# Mutating a nanobody against a Pseudomonas CdiI protein

A methionine projects from a helix of the target, a CdiI immunity protein domain-containing protein from Pseudomonas, and the starting nanobody gathered framework and CDR (binding loop) side chains around it. All complexes described here were modeled, and all outcomes were predicted from them rather than measured.

Target sequence: MKNNYPELFQFFGCYFHQDWMCESSEPDDVVNLFVSESVPQTIEAVKKEILVLLMMSFGEEELREFLMDEMPCNYCYWLDWESAEAWLNHILEILSSDNVDLDEC

Starting nanobody: EVQLVESGGRLVRTGGSLRLSCAASGSTFEIDYEGWFRQAPGKEREVVALIAVPLGITWHADFVKGRFTISRDNAKNTVYLQMNSLKPEDTAVYYCAATSEGGRRLYWGQGTQVTVSS

Numbering is sequential along each chain and follows no antibody scheme. Each step mutated the reference, meaning the best nanobody so far.

## Step 1: Ala52 to Phe

Ala52 in CDR2 only grazed the target's Leu51. With Phe there, predicted binding was weaker, and the start remained the reference. The variant could not be placed reliably, but a rigid ring may fit this spot poorly.

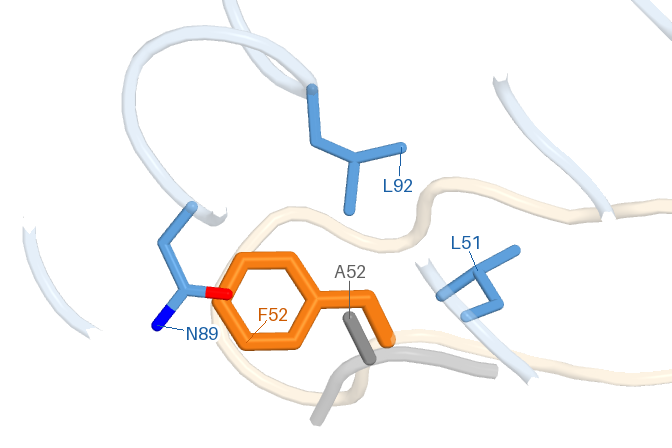
Ala52 to Phe near target Leu51, Asn89 and Leu92, with the old side chain gray, the new one orange and target residues blue. In every panel, a dashed line is a polar contact in that particular model; only those that persist from model to model count as bonds in the text.

## Step 2: Gly35 to Ala and Trp59 to Gln

Gly35 in CDR1 brushed the target's Met55, while Trp59 in CDR2 lay against its Lys48. The pair came out far behind in the prediction and was dropped. No dependable structure emerged; crowding at position 35 or losing the ring along the lysine could have been responsible.

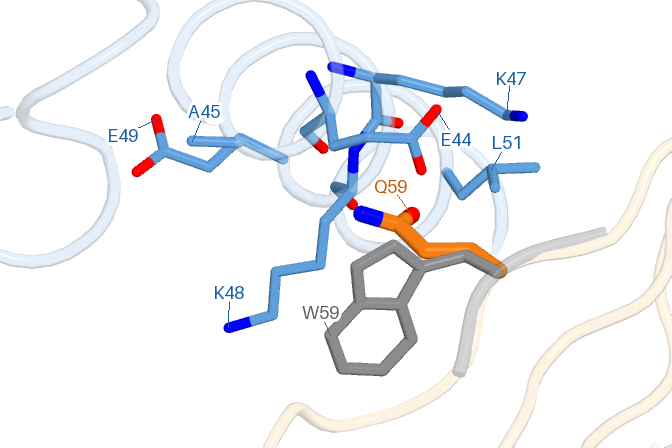
Trp59 to Gln, overlaid on the reference pose near target Glu44, Lys47 and Lys48.

## Step 3: Thr99 to Ile

Thr99 in CDR3 rested on target Met55. Ile was predicted to diminish binding sharply and was set aside. Its contacts were uncertain, though replacing a hydroxyl with extra hydrocarbon may have cost both room and hydrogen-bonding ability.

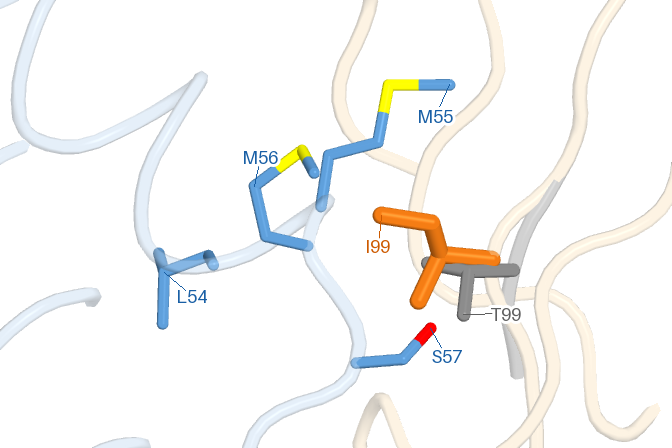
Thr99 to Ile, overlaid on the reference pose beside target Met55 and Ser57.

## Step 4: Tyr33 to Trp

Tyr33 in CDR1 nestled against target Leu54, Met55 and Glu85 and hydrogen-bonded to Glu85 and Asn89. Predicted binding was much weaker with Trp, so Tyr stayed. The model was unreliable, but a larger ring without the hydroxyl probably could not reproduce those bonds.

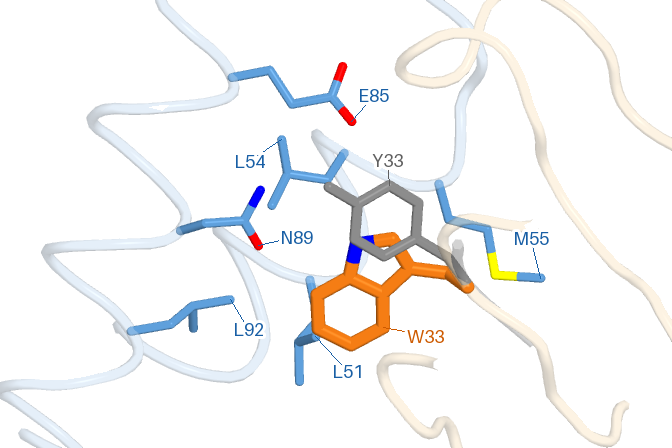
Tyr33 to Trp, overlaid on the reference pose among target Leu54, Met55, Glu85 and Asn89.

## Step 5: Leu50 to Val and Ile57 to Met

In CDR2, Leu50 met target Leu51 and Val52, and Ile57 met target Lys47, Leu92, Glu93 and Ser96. This variant fell far behind in the prediction and was discarded. It had no trustworthy placement. Both mutations preserved hydrophobicity, suggesting that shape mattered at one or both positions.

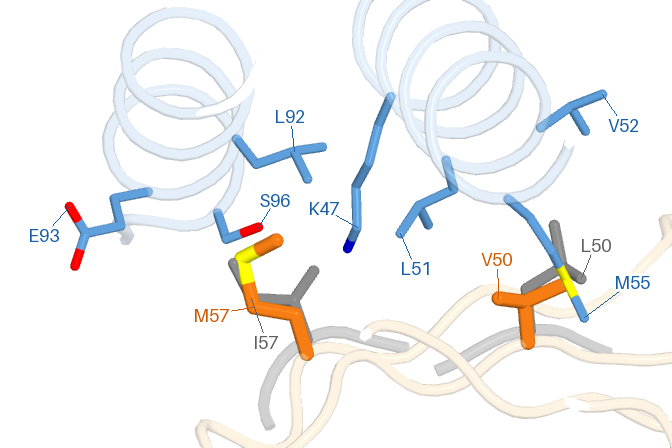
Leu50 to Val and Ile57 to Met, overlaid on the reference pose near target Leu51, Val52 and Leu92.

## Step 6: Trp59 to Asp

Trp59, which covered target Lys48, was now mutated alone. Asp made predicted binding far weaker and was not kept. The geometry was unresolved, but a possible charge pair apparently could not replace a broad ring against the lysine's hydrocarbon stem.

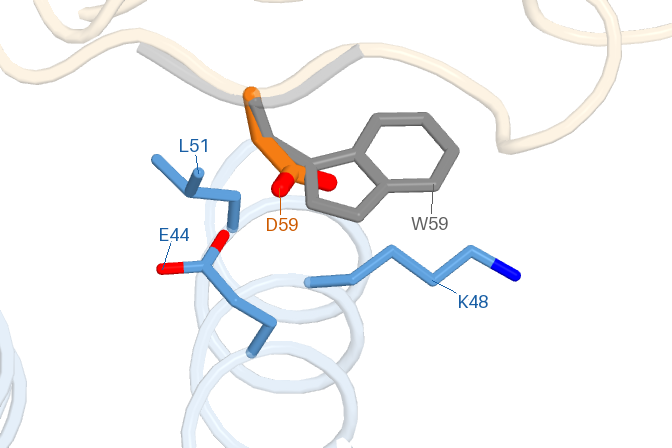
Trp59 to Asp, overlaid on the reference pose near target Glu44, Lys48 and Leu51.

## Step 7: Glu34 to Met and Leu106 to Asp

Glu34 in CDR1 skimmed target Met55. Leu106 in CDR3 pressed on that methionine, and its backbone hydrogen-bonded to target Ser57. Together the mutations were predicted to diminish binding, and the reference stood. Charge beside the methionine is a plausible cause, although the uncertain model could not separate the mutations.

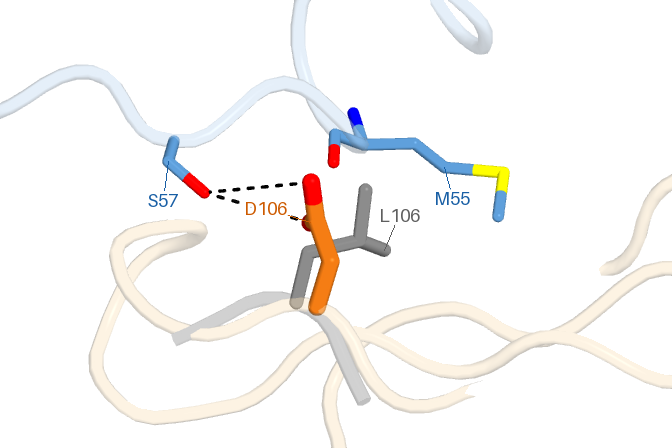
Leu106 to Asp beside target Met55 and Ser57.

## Step 8: Gly35 to Glu and Ala97 to Thr

Gly35 and CDR3's Ala97 each made only glancing contact with target Met55. The prediction put the variant far behind, and neither mutation was retained. No clear binding mode emerged; either larger side chain might have crowded the methionine.

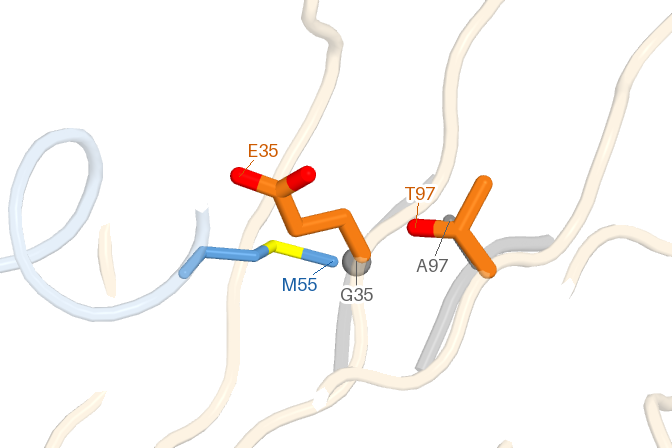
Gly35 to Glu and Ala97 to Thr, overlaid on the reference pose at target Met55.

## Step 9: Tyr33 to Asp

This mutation replaced the ring that lay on target Leu54 and Met55 and the hydroxyl near Glu85 and Asn89. Predicted binding was far weaker, leaving the reference unchanged. Asp could not be positioned with confidence, but it offers little packing surface and might repel Glu85.

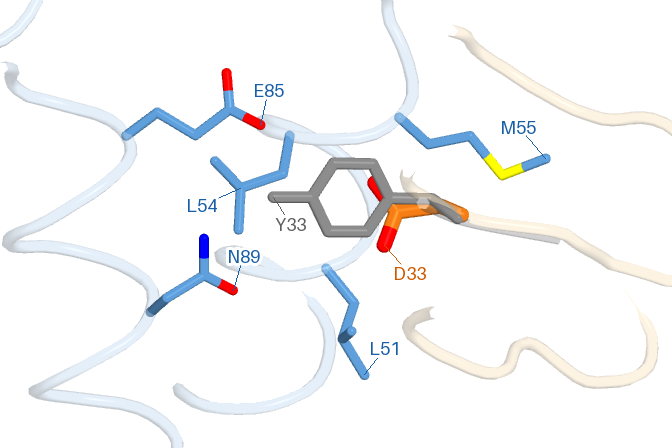
Tyr33 to Asp, overlaid on the reference pose near target Met55, Glu85 and Asn89.

## Step 10: Gly35 to Thr

Gly35, at the edge of target Met55, was mutated by itself. Thr was predicted to diminish binding greatly, so Gly remained. The structure was doubtful, but every variant with a side chain here had fared badly, suggesting very little room.

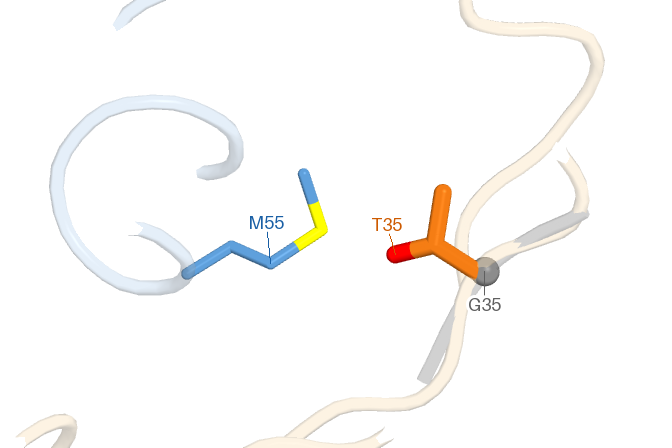
Gly35 to Thr next to target Met55.

## Step 11: Ala52 to Gln

Ala52 scarcely reached target Leu51. Gln came out ahead in the prediction, and this variant became the reference. Its amide hydrogen-bonded to target Asn89, while the nanobody's Leu55 lost its contact with that residue. A flexible polar chain probably found a partner where rigid Phe could not.

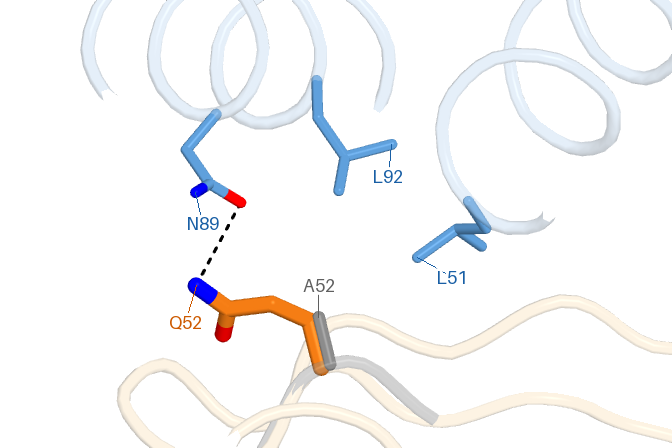
Ala52 to Gln with target Leu51, Asn89 and Leu92.

## Step 12: Leu106 to Gly

In the new reference, Leu106 leaned on target Met55 and Met56. Predicted binding was much weaker with Gly, and Leu was kept. Gly merely brushed target Ser57. The nanobody's Gly103 gained a backbone hydrogen bond to Ser57, but its Thr99 lost one to the Met55 backbone. Uncovering the methionines was the likely cost, consistent with step 7.

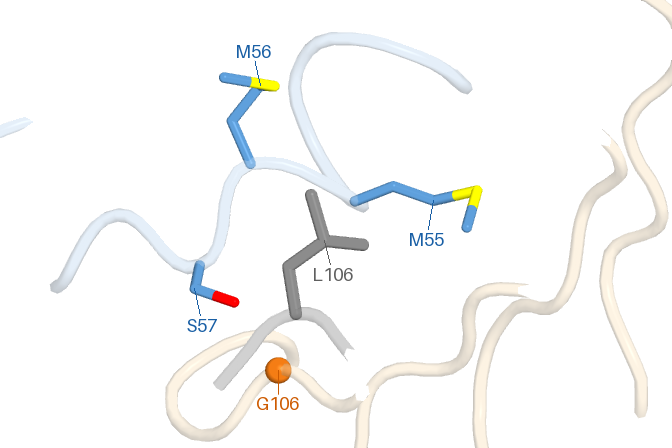
Leu106 to Gly with target Met55, Met56 and Ser57.

## Step 13: Glu101 to Arg

Glu101 in CDR3 sat near target Glu85, another negative charge. With Arg, predicted binding was essentially unchanged, so the reference held. Arg hardly touched Glu85. The backbones of nanobody Gly102 and Leu106 gained hydrogen bonds to target Glu85 and Ser57, respectively, while Leu106 and framework Phe37 lost their packing against Met55. Gains and losses may have canceled.

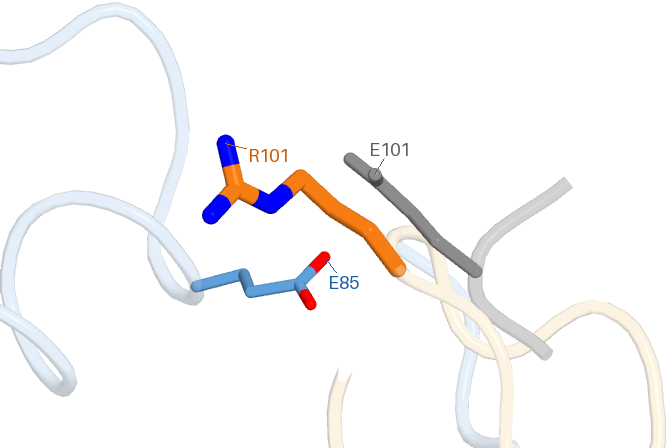
Glu101 to Arg near target Glu85.

## Step 14: Ile31 to Phe

Ile31 in CDR1 had no lasting contact with the target. Phe was predicted to boost binding and joined Gln52 in the reference. It made no stable contact either, although the nanobody's Gly102 gained a backbone hydrogen bond to target Glu85. Direct contacts do not explain the result; an effect on loop shape is possible.

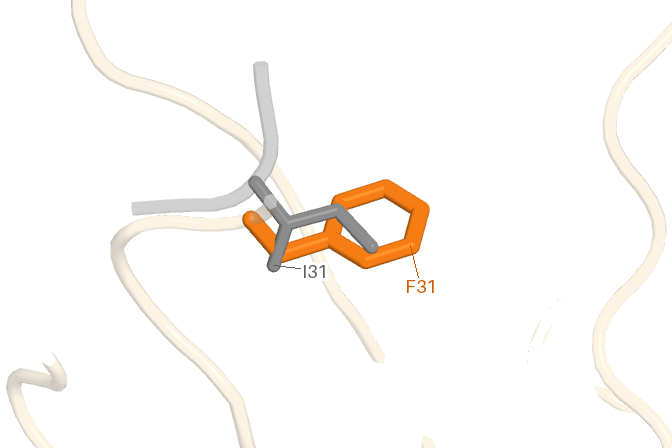
Ile31 to Phe, with no target residue near enough to draw.

## Step 15: Glu34 to Gly and Thr99 to Ser

Glu34 lightly touched target Met55, and Thr99 sat against it. Predicted binding was stronger, and both mutations entered the reference. Gly34 still only skimmed Met55, whereas Ser99 hydrogen-bonded to the Met55 backbone and to target Ser57. A compact hydroxyl may suit this spot, as Ile's result also suggested, but neither mutation was tested alone.

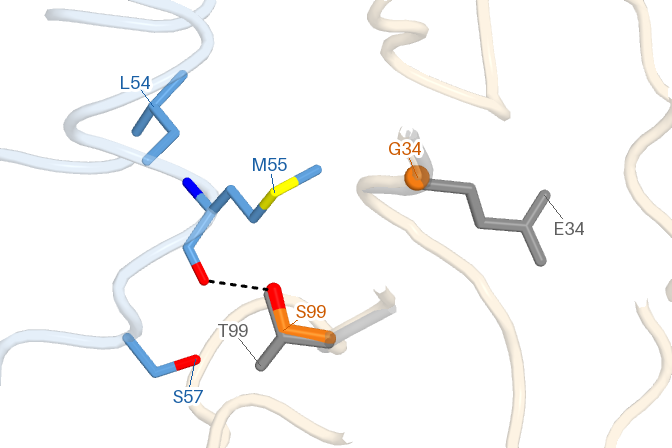
Glu34 to Gly and Thr99 to Ser near target Leu54, Met55 and Ser57.

## Step 16: Ile57 to Asn

Ile57 now lay against target Leu92 and Ser96. Asn came out behind in the prediction and was not adopted. It kept those contacts and hydrogen-bonded to target Glu93, while nanobody Trp59 and Lys65 gained polar links to target Glu44. However, Gln52 lost its bond to Asn89, Ser99 lost its bond to Met55, and nanobody Asp32 replaced Glu101 as the like charge near Glu85. The new bonds apparently did not make up for this rearrangement.

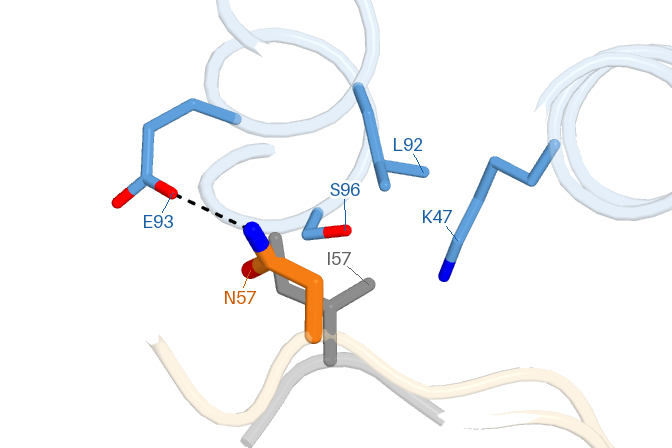
Ile57 to Asn among target Lys47, Leu92, Glu93 and Ser96.

## Step 17: Leu50 to His and Ser100 to Ala

Leu50 contacted target Leu51 and Met55, while Ser100 in CDR3 grazed target Ser57 and Glu85. The pair was predicted to diminish binding severely and was dropped. Without a reliable model the cause remained open, though polar His on a hydrophobic patch is a reasonable suspect.

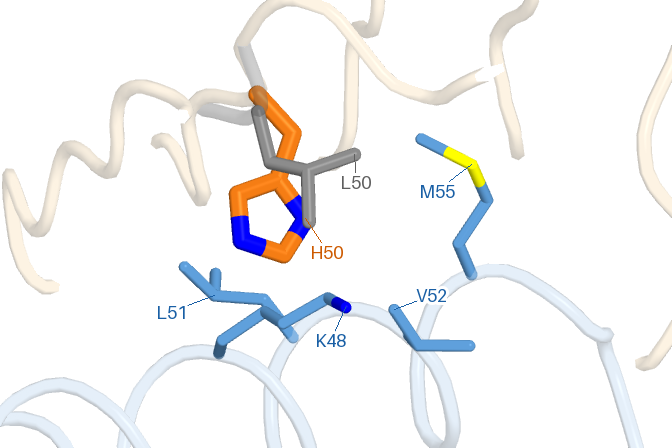
Leu50 to His, overlaid on the reference pose near target Leu51, Val52 and Met55.

## The final design

The reference from step 15 was best overall, with far stronger predicted binding than the start and a confidently modeled interface. It carried Ile31 to Phe, Glu34 to Gly, Ala52 to Gln and Thr99 to Ser.

Final nanobody: EVQLVESGGRLVRTGGSLRLSCAASGSTFEFDYGGWFRQAPGKEREVVALIQVPLGITWHADFVKGRFTISRDNAKNTVYLQMNSLKPEDTAVYYCAASSEGGRRLYWGQGTQVTVSS

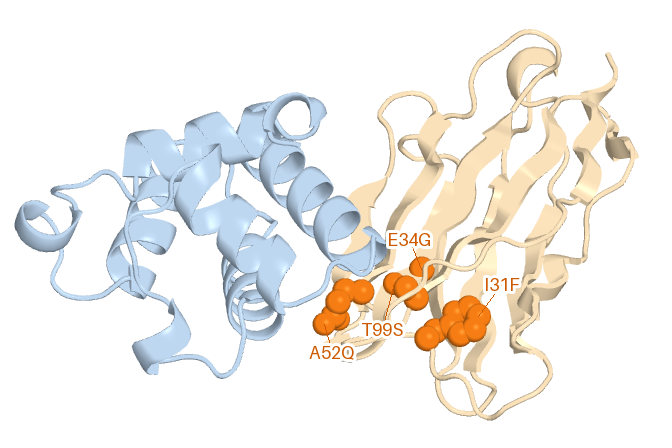
The final complex, with the target pale blue, the nanobody pale orange and side chains that differ from the start as orange spheres.

## What this target wants from a binder

The predictions favored a close hydrophobic fit around target Met55, built from the nanobody's Tyr33, Phe37, Leu50 and Leu106, with Gly35 apparently leaving room. Further out, they favored aromatic Trp59 over target Lys48 and branched Ile57 against target Leu92.

The preferred polar groups had specific target partners: Tyr33 with Glu85 and Asn89, Gln52 with Asn89, and Ser99, introduced together with Gly34, with Ser57 and the Met55 backbone. Phe31 seemed to help indirectly.

The predictions argued against enlarging positions 35 or 99, placing Phe at 52, replacing Tyr33, or stripping hydrophobic surface from 57, 59 or 106. Reversing the charge at 101, opposite target Glu85, brought no predicted advantage.